# Designing a minibinder for a Chitinophaga DUF7151 domain-containing protein

The target was a DUF7151 domain-containing protein from Chitinophaga.

Target sequence: MKFHKLLHLFMFVALVSSNLFCNKEQGPQGFNSIIRTTAETAGTNCSNGGYKVESGIDKNNNDILEDFEVTNTSYICNGIDSNEPATLINVSAEPNGDNCSSGGYRIETGTDVNKDGELQASEVTKTTFICSKALSYYAILNQSNTEAPQSTIVENSLELTINWTRISAGKYLGTLSRSIDLEKSIILSTNHQYVKCQFQNDHEILLMNEMGVNFFADGFSNYSLSIKVFN

Starting binder sequence: MSESEKKFMKDVRKNVKKAKKEYEKKYGKIDEEKFAEFFAEKYIEQEPLGDYVFKVGPGMSFELDDKFLDLLFEVWDELMK

Predicted structure:
Amino acid sequence: MKFHKLLHLFMFVALVSSNLFCNKEQGPQGFNSIIRTTAETAGTNCSNGGYKVESGIDKNNNDILEDFEVTNTSYICNGIDSNEPATLINVSAEPNGDNCSSGGYRIETGTDVNKDGELQASEVTKTTFICSKALSYYAILNQSNTEAPQSTIVENSLELTINWTRISAGKYLGTLSRSIDLEKSIILSTNHQYVKCQFQNDHEILLMNEMGVNFFADGFSNYSLSIKVFN
Amino acid sequence: MSESEKKFMKDVRKNVKKAKKEYEKKYGKIDEEKFAEFFAEKYIEQEPLGDYVFKVGPGMSFELDDKFLDLLFEVWDELMK
């Protein structure tokens, strides 16, 4: 009797087939939208000065809007002289919601009627939004022994938690606290020699440390995990 | 043959030889069917997602696809003659 037949019989048992979706690599990585507000001197754009409000994509992830990254420019101009009420602007964070599905900035303008140098809600005459295109999850993962990977959160505008479990040597499952829209999501594969990750479905990530063909082993350090979900 | 395949066959040989000695000490003469079951229970595991692996140490295993199953059988046939 060949070992093949015996081993096949031993490996046997009716399996509970899991319904696994193919992992989906998304298109190019998106970046955070960012805003820059600067003073605008009196001139063609604002005859009495004001503010230049610029927005764009932070393509190099340095939290600074570079000139080449600017995609939209608007002006909020001051009114006339010290005897007239000034036109003021207020720029504040806009949370994700009906106005900006991935958050952003709220820009309010109006007239400083009481001349206190602040824009009150009753003085606002125009509201404009500069919206982010994506929300992000950034973490650094470390794994040792037979334990689940440990994560250190770097950024989490997605407000996700990921619960990691170890499946077997070198294979780990990350369960997201909620489902995400895979058609609008990317997971960034770092240039790690052995560690790769991919979506299993809309709420699970498979992370693998394959150190040779079919050879899986525990132990990795400083793996950078990045997830973006676009609006 | 890849380095991973060479390592796998080496580890299988080591483990079959070790398992034969352990089986003989505990049960006596090798019965191929019972020994195959003894060996599989010790070294082969099914993962939650359905795949099979060959355990080679703490935190180290080989996934048993068709190719690696063939290599396992080749070593087994060699050592069980």
């Amino acid at each position: 009797m060949k070992f093949h037949k015996l081993l096949h019989l031993f490996m046997f048992v009716a399996l509970v087939s899991s319904n696994l979706f193919c992992n989906k690599e998304q298109g190019p990585q998106g970046f955070n939208s960012i805003i820059r507000t600067t003073a605008e001197t009196a001139g063609t754009n604002c005859s009495n000065g004001g503010y230049k409000v610029e927005s764009g994509i932070d393509k190099n992830n340095n939290d600074i809007l570079e000139d080449f990254e600017v995609t939209n420019t608007s002006y909020i101009c001051n009114g006339i002289d010290s005897n007239e009420p000034a036109t003021l602007i207020n720029v504040s964070a806009e949370p994700n919601g009906d106005n900006c599905s991935s958050g952003g900035y709220r820009i309010e303008t109006g007239t400083d009627v009481n001349k206190d140098g602040e824009l009150q809600a009753s003085e606002v005459t125009k509201t404009t939004f500069i919206c982010s295109k994506a929300l992000s999850y950034y973490a650094i993962l470390n794994q040792s022994n037979t334990e689940a990977p440990q994560s250190t959160i770097v950024e989490n505008s997605l407000e996700l938690t990921i619960n990691w479990t170890r499946i077997s040597a070198g294979k780990y499952l990350g369960t997201l606290s909620r489902s995400i829209d895979l058609e609008k999501s990317i997971i960034l594969s770092t240039n790690h020699q052995y560690v790769k990750c991919q979506f299993q479905n809309d709420h699970e990530i498979l992370l693998m440390n394959e150190m040779g063909v079919n050879f899986f082993a525990d132990g990795f350090s400083n793996y950078s995990l990045s997830i973006k979900v676009f609006n | 043959m890849s380095e991973s395949e060479k390592k796998f066959m080496k580890d299988v040989r080591k483990n079959v030889k070790k398992a034969k000695k352990e089986y003989e000490k505990k049960y006596g003469k090798i019965d191929e069917e019972k020994f195959a079951e003894f060996f599989a229970e010790k070294y082969i595991e099914q993962e939650p997602l359905g795949d099979y692996v060959f355990k080679v140490g703490p935190g180290m295993s080989f996934e048993l696809d068709d190719k690696f199953l063939d290599l396992l059988f080749e070593v087994w046939d060699e050592l069980m003659k």

All structures and binding outcomes described here were computed, not measured.

## Around target residues 212 to 217

The first variant changed binder Phe62 to Met and Phe68 to Gln. Phe62, in strand 3, had rested against target Phe215, and Phe68, in helix 3, against target Val213 and Asn214. The pair was predicted to destabilize the complex greatly, so the starting design remained the baseline, the best design so far. Met62 touched Asn214 and Phe215, and Gln68 hydrogen-bonded to Asn214, but binder Ser4 and Lys7 lost their hold on this region. Removing the aromatic rings probably loosened the hydrophobic packing, though neither substitution was tested alone.

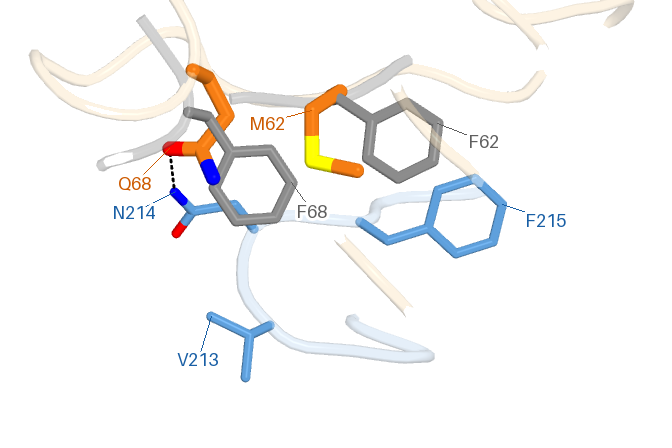
Binder Phe62 to Met and Phe68 to Gln beside target Val213, Asn214 and Phe215, with old side chains in gray, new ones in orange and target residues in blue. Throughout, dashed lines are the polar contacts of just the one model drawn; the description keeps to bonds found in a majority of the models.

Binder Ser4, in helix 1, touched target Val213 and hydrogen-bonded to its backbone. Changing Ser4 to Ile left the predicted stability about the same, and the baseline stood. Isoleucine lay against target Gly212 and Phe215 instead, so new nonpolar contact may have offset the lost bond.

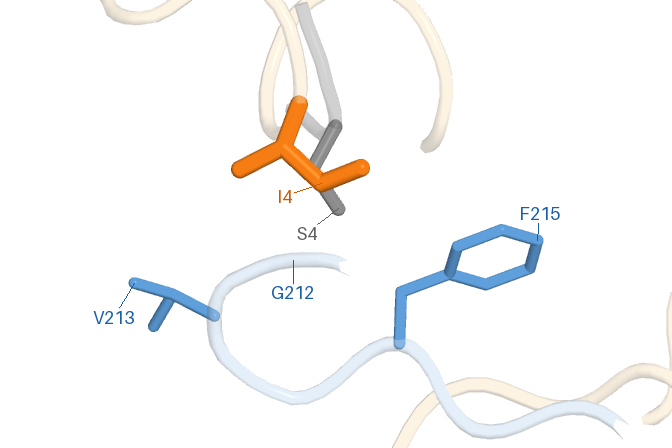
Binder Ser4 to Ile, with target Gly212, Val213 and Phe215.

Next came Met60 to Gly, in binder strand 3, with Trp76 to Phe, in helix 3. The original side chains had contacted target Phe215 and Phe3, respectively. This variant was predicted to destabilize the complex severely and was discarded. No reliable binding arrangement emerged, so its contacts could not be read. Glycine removes a side chain and makes a strand more flexible, a plausible cause, but the smaller ring at position 76 may also have contributed.

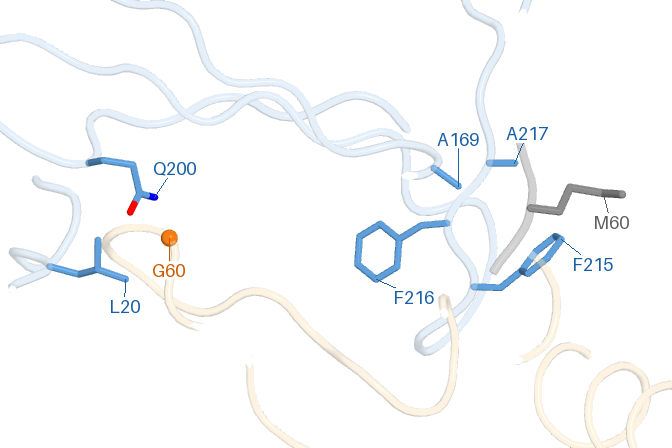
Binder Met60 to Gly, overlaid on the earlier design's pose, with target residues including Phe215, Phe216 and Ala217.

## The strand pairing and the target's N-terminal helix

Another variant combined Glu37 to Ile with Ser61 to Ile. Binder Glu37, in helix 2, had no consistent partner, while Ser61, in strand 3, formed a backbone hydrogen bond with target Phe216. Predicted stability hardly changed, and neither substitution was kept. Ile37 reached target Leu6, and Ile61 preserved the backbone bond while touching target Ala169 and Phe216. The added contact brought no evident benefit.

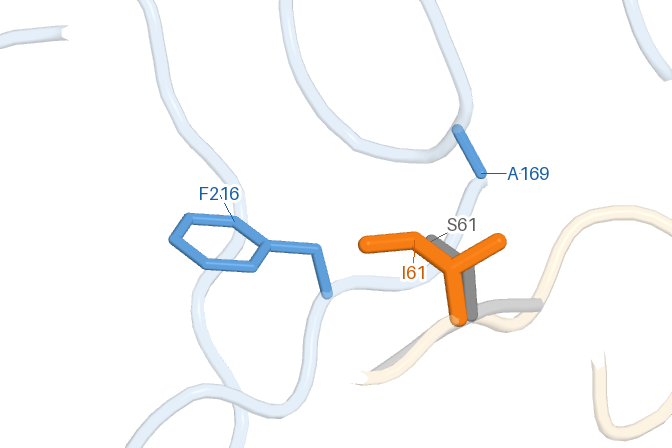
Binder Ser61 to Ile, with target Ala169 and Phe216.

In binder helix 3, Asp77 only grazed target His4. Changing Asp77 to Ser was predicted neither to stabilize nor to destabilize the complex appreciably, and it was not adopted. The binder shifted and the serine found no lasting partner, suggesting that the aspartate had contributed little.

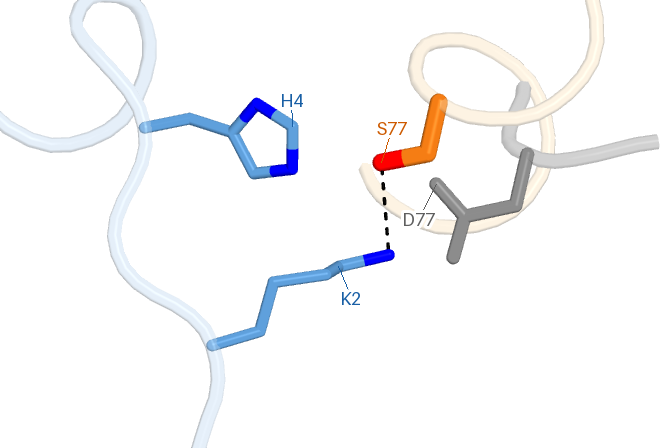
Binder Asp77 to Ser, with target Lys2 and His4.

Binder Ser61, with its backbone bond to target Phe216, was then changed to Val. This substitution was predicted to stabilize the complex, and the variant became the baseline. Val61 retained the bond and added contact with target Ala169. Valine favors strand geometry and offers a compact nonpolar surface, both of which may have helped. Isoleucine shares much of that chemistry, yet had shown no gain. Its extra bulk or the accompanying Ile37 might account for the difference, which the contacts did not resolve.

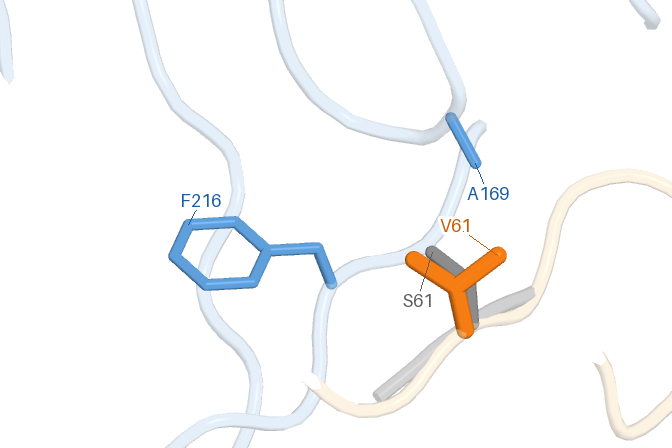
Binder Ser61 to Val, with target Ala169 and Phe216.

On the Val61 baseline, Ser4 to Ile was paired with Phe73 to Tyr. Binder Ser4 had contacted target Gly212 and Val213, and Phe73, in helix 3, had lain against target Phe3, His4 and Leu7. The prediction was essentially unchanged, and both substitutions were dropped. Ile4 again met Gly212 and Phe215, while Tyr73 kept the ring's contacts and hydrogen-bonded to the His4 backbone. The site apparently accommodated a hydroxyl group without needing one.

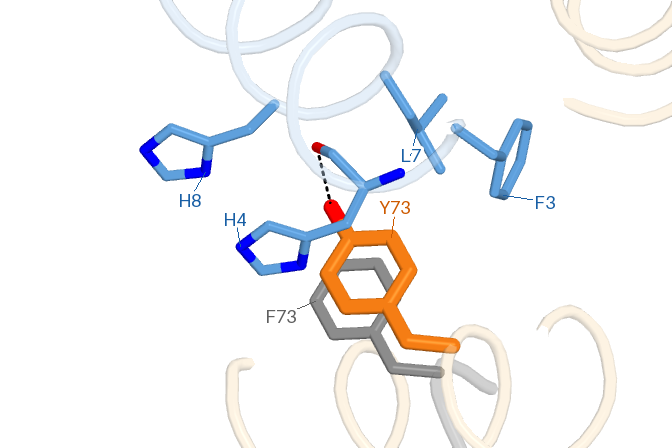
Binder Phe73 to Tyr, with target Phe3, His4, Leu7 and His8.

Binder Ala36, in helix 2, touched target Phe3. Enlarging Ala36 to Phe had little effect on predicted stability, so alanine stayed. The ring met the same target residue and reached no others, which may explain why the added bulk achieved so little.

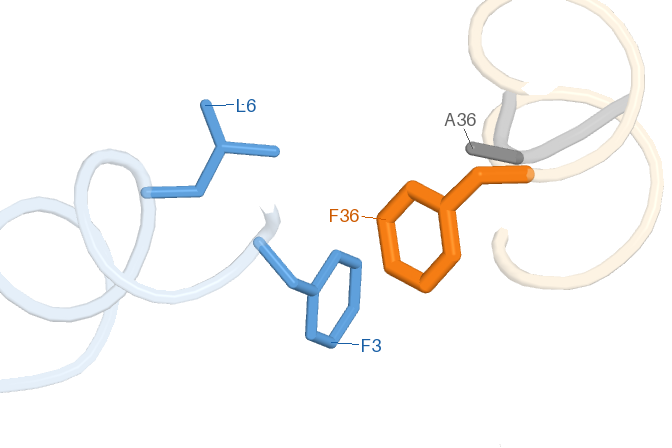
Binder Ala36 to Phe, with the old binder overlaid on the new pose, beside target Phe3 and Leu6.

## Target Ser168, Lys171 and Met11

Glu47 to Thr was tested together with Phe68 to Asn. Binder Glu47, in strand 1, had hydrogen-bonded to target Ser168 and formed a salt bridge with target Lys171, while Phe68 covered target Val213 and Asn214. The combination was predicted to destabilize the complex and was set aside. Thr47 still touched Ser168 but made neither polar interaction, Asn68 scarcely reached Asn214, and binder Glu63 lost a hydrogen bond to Asn214. As in the first variant, a polar replacement for Phe68 accompanied a predicted loss, suggesting that the ring mattered, although position 47 could share the responsibility.

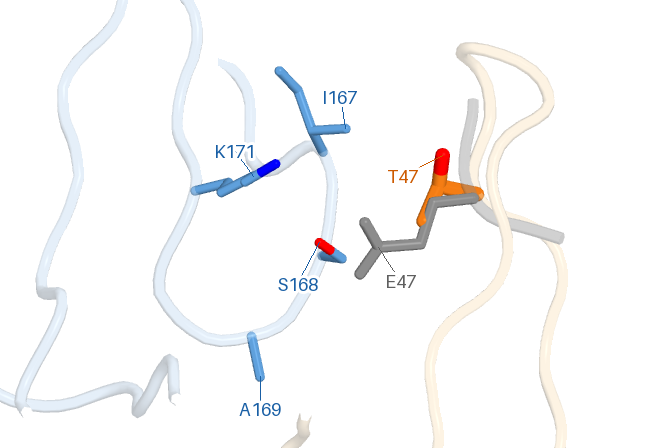
Binder Glu47 to Thr, with target Ile167, Ser168, Ala169 and Lys171.

Binder Leu69, in helix 3, leaned on target Met11. With Leu69 to Ile, the complex was predicted to be about as stable as the baseline, which was retained. Isoleucine kept the contact, as might be expected of a similarly sized hydrophobic residue beside a flexible methionine.

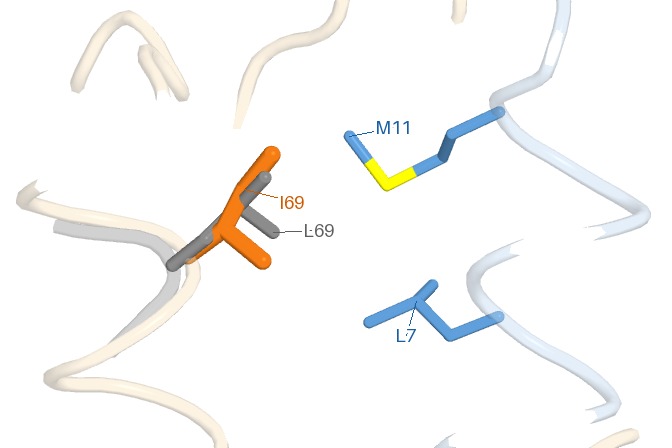
Binder Leu69 to Ile, with target Leu7 and Met11.

In binder strand 1, Ile44 contacted target Leu7. Changing Ile44 to Phe proved roughly neutral in the prediction and was not carried forward. The ring spanned target Leu7 and Met11, and binder Leu64 also met Met11. Wider coverage of this helix apparently added little.

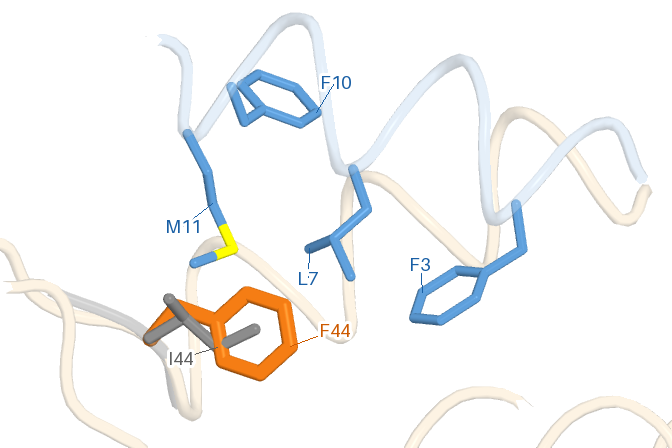
Binder Ile44 to Phe, with target Phe3, Leu7, Phe10 and Met11.

## The binder's loops and neighboring strands

The following variant joined Glu47 to Asn with Gly59 to His. Binder Glu47 had engaged target Ser168 and Lys171, whereas Gly59, in the loop before strand 3, offered only a backbone hydrogen bond to target Asp218. Together the substitutions were predicted to stabilize the complex, and both joined Val61 in the baseline.

Asn47 kept the hydrogen bond to Ser168 but gave up the salt bridge. His59 preserved the backbone bond, nestled against target Asn145 and Asp218, and added hydrogen bonds to Asp218 and the Asn145 backbone. Binder Leu49 also gained contact with target Leu206, and the Pro58 backbone bonded to target Arg166. Histidine can both donate and accept hydrogen bonds, so it plausibly suited this polar site, but its effect was not separated from that of Asn47.

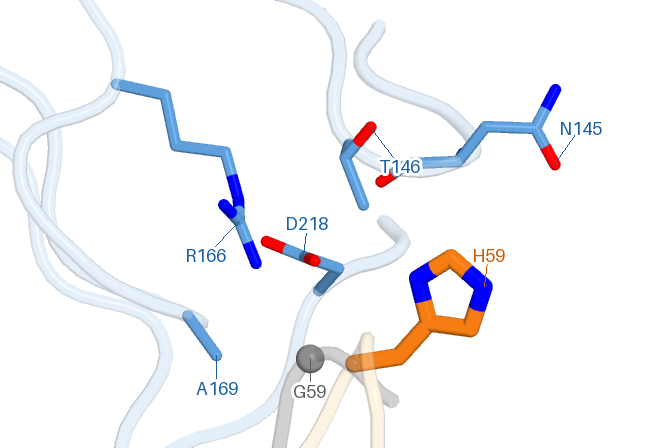
Binder Gly59 to His, with target Asn145, Thr146, Arg166, Ala169 and Asp218.

Binder Tyr52, in strand 2, lay against target Met11. Tyr52 to Phe made no real difference to predicted stability, and tyrosine was retained. Phenylalanine made the same contact, suggesting that the hydroxyl was dispensable.

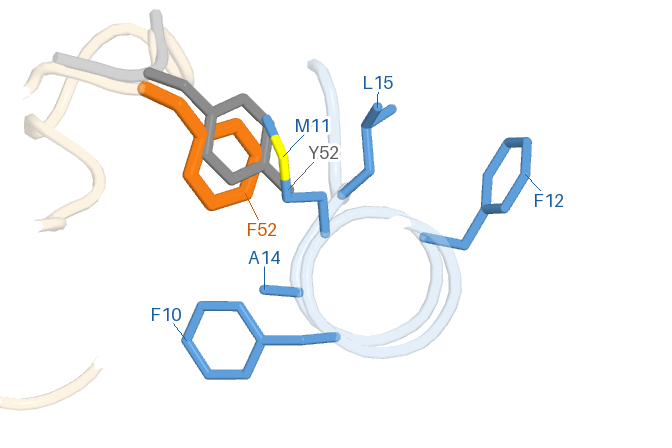
Binder Tyr52 to Phe, with target Phe10, Met11, Phe12, Ala14 and Leu15.

Pro48 to Asn was then combined with Phe62 to Tyr. Binder Pro48, in a loop, had rested on target Ile167, and Phe62 on target Phe215. A large destabilization was predicted, and the baseline was kept. The variant could not be placed on the target with confidence. Losing proline may have relaxed the loop and removed nonpolar contact, or the tyrosine hydroxyl may have fitted poorly near Phe215; the paired substitutions left this open.

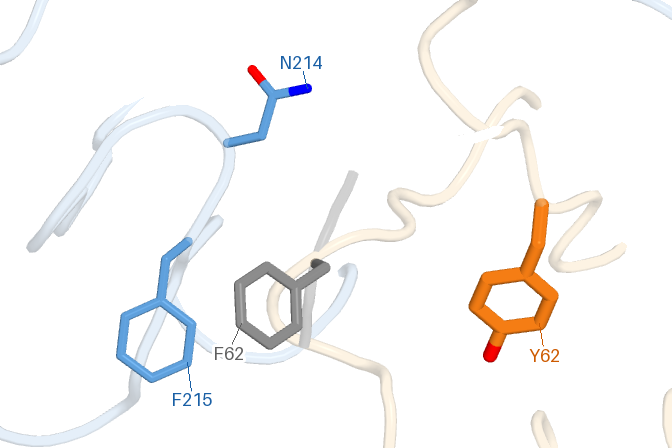
Binder Phe62 to Tyr, overlaid on the earlier design's pose, with target Asn214 and Phe215.

A further variant carried Ser4 to Gln and Glu63 to Asp. Binder Ser4 had bonded to the target Val213 backbone. Glu63, in strand 3, had formed a salt bridge with target Lys171, hydrogen-bonded to Asn214 and touched Phe216. Predicted stability stayed near the baseline, and neither change was adopted. Gln4 touched target Gly212 and Val213 without the bond. Asp63 lost a hydrogen bond to Asn214 but kept the backbone pairing and salt bridge, so the shorter acid apparently did much the same job.

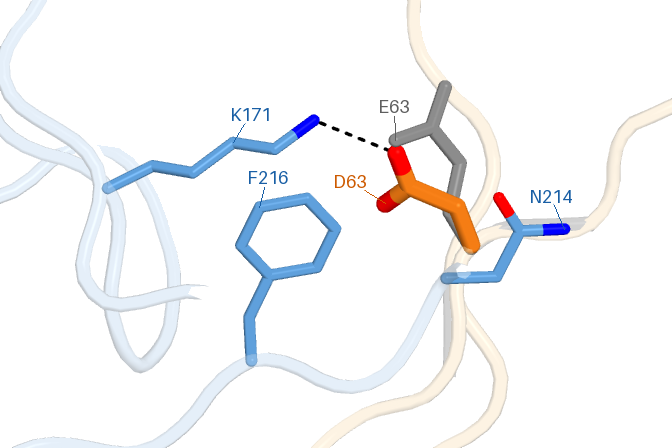
Binder Glu63 to Asp, with target Lys171, Asn214 and Phe216.

## The binder's helices and the interface rim

In binder helix 3, Leu69 to Phe accompanied Asp77 to Tyr. Leu69 had touched target Met11, and Asp77, in this baseline, had hydrogen-bonded to target His4. The pair was predicted to leave stability largely unaltered and was not kept. The binder shifted, and neither new ring held a consistent contact, while binder Phe73 reached target Phe10. The original contacts thus seemed expendable.

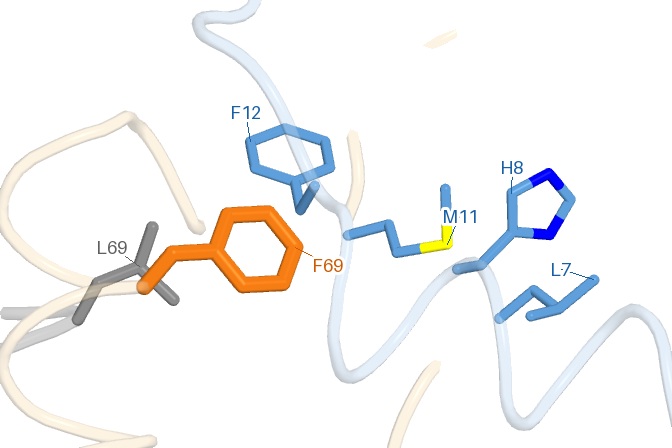
Binder Leu69 to Phe, with target Leu7, His8, Met11 and Phe12.

Pro58 to Glu was tried with Trp76 to Leu. The backbone of binder loop residue Pro58 had bonded to target Arg166, and Trp76 had contacted target Phe3. No appreciable change in stability was predicted, so the baseline stood. Glu58 kept the backbone bond and touched target Thr146, while Leu76 still met Phe3. This tolerance of a smaller residue at position 76 pointed toward Gly60 as the likelier cause of the earlier destabilization, without proving it.

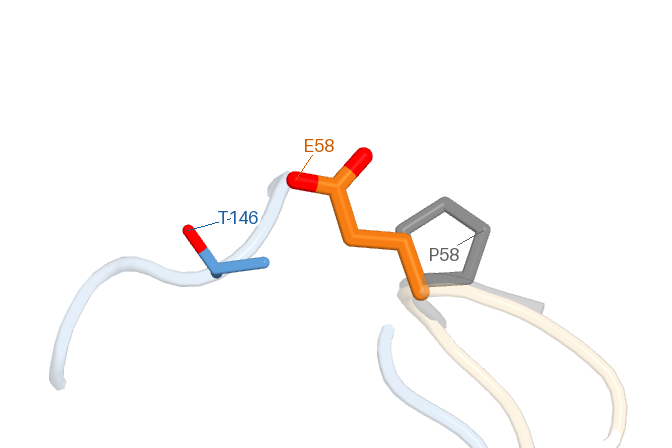
Binder Pro58 to Glu, with target Thr146.

Binder Glu32, in helix 2, and Glu45, in strand 1, only brushed target Phe3 and Ser168, respectively. Changing Glu32 to His and Glu45 to Leu gave about the same predicted stability, and both glutamates were retained. The binder moved, and neither replacement settled against the target, consistent with peripheral positions.

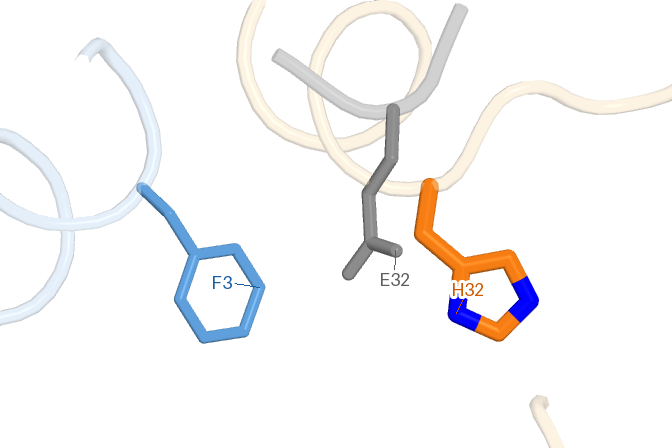
Binder Glu32 to His, with target Phe3.

## What the target wants from a binder

The best design carried Ser61 to Val, Glu47 to Asn and Gly59 to His. It was predicted to form a far more stable complex than the starting design, with a confidently modeled interface.

Final binder sequence: MSESEKKFMKDVRKNVKKAKKEYEKKYGKIDEEKFAEFFAEKYIEQNPLGDYVFKVGPHMVFELDDKFLDLLFEVWDELMK

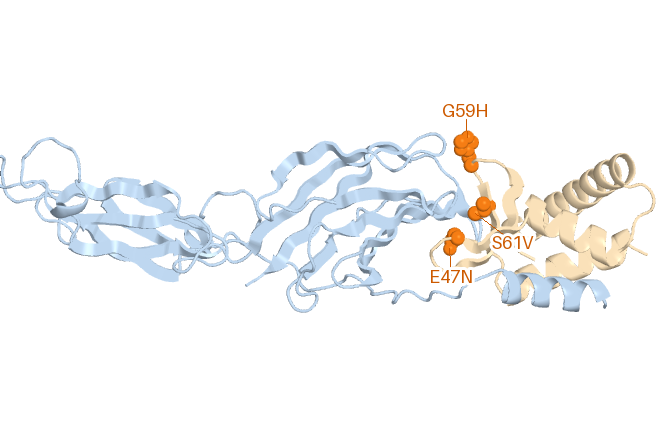
The final complex, with the target in pale blue, the binder in pale orange and side chains that differ from the start as orange spheres.

The predictions favored a binder strand paired through its backbone with target Asn214, Phe216 and Asp218. Along that stretch, they favored a compact valine at binder position 61 against target Ala169, and an acid at 63 near target Lys171. Histidine at binder position 59, facing target Asn145 and Asp218, was favored together with asparagine at 47, which kept a hydrogen bond to target Ser168.

Hydrophobic support came from binder Met60 and Phe62 on target Phe215, Phe68 on target Val213 and Asn214, and Pro48 on target Ile167. Every variant that altered one of these was predicted to destabilize the complex, although each carried another substitution too. The predictions therefore argued for preserving them, and especially against polar replacements at 68 or glycine at 60.

The target's N-terminal helix was more permissive. It accepted several hydrophobic side chains at binder positions 36, 44, 52, 69, 73 and 76, but added bulk there brought no predicted gain, nor did substitutions at peripheral positions 32, 45 and 77. The predictions favored keeping that helix covered while refining the fit along the paired strand and its adjoining loop.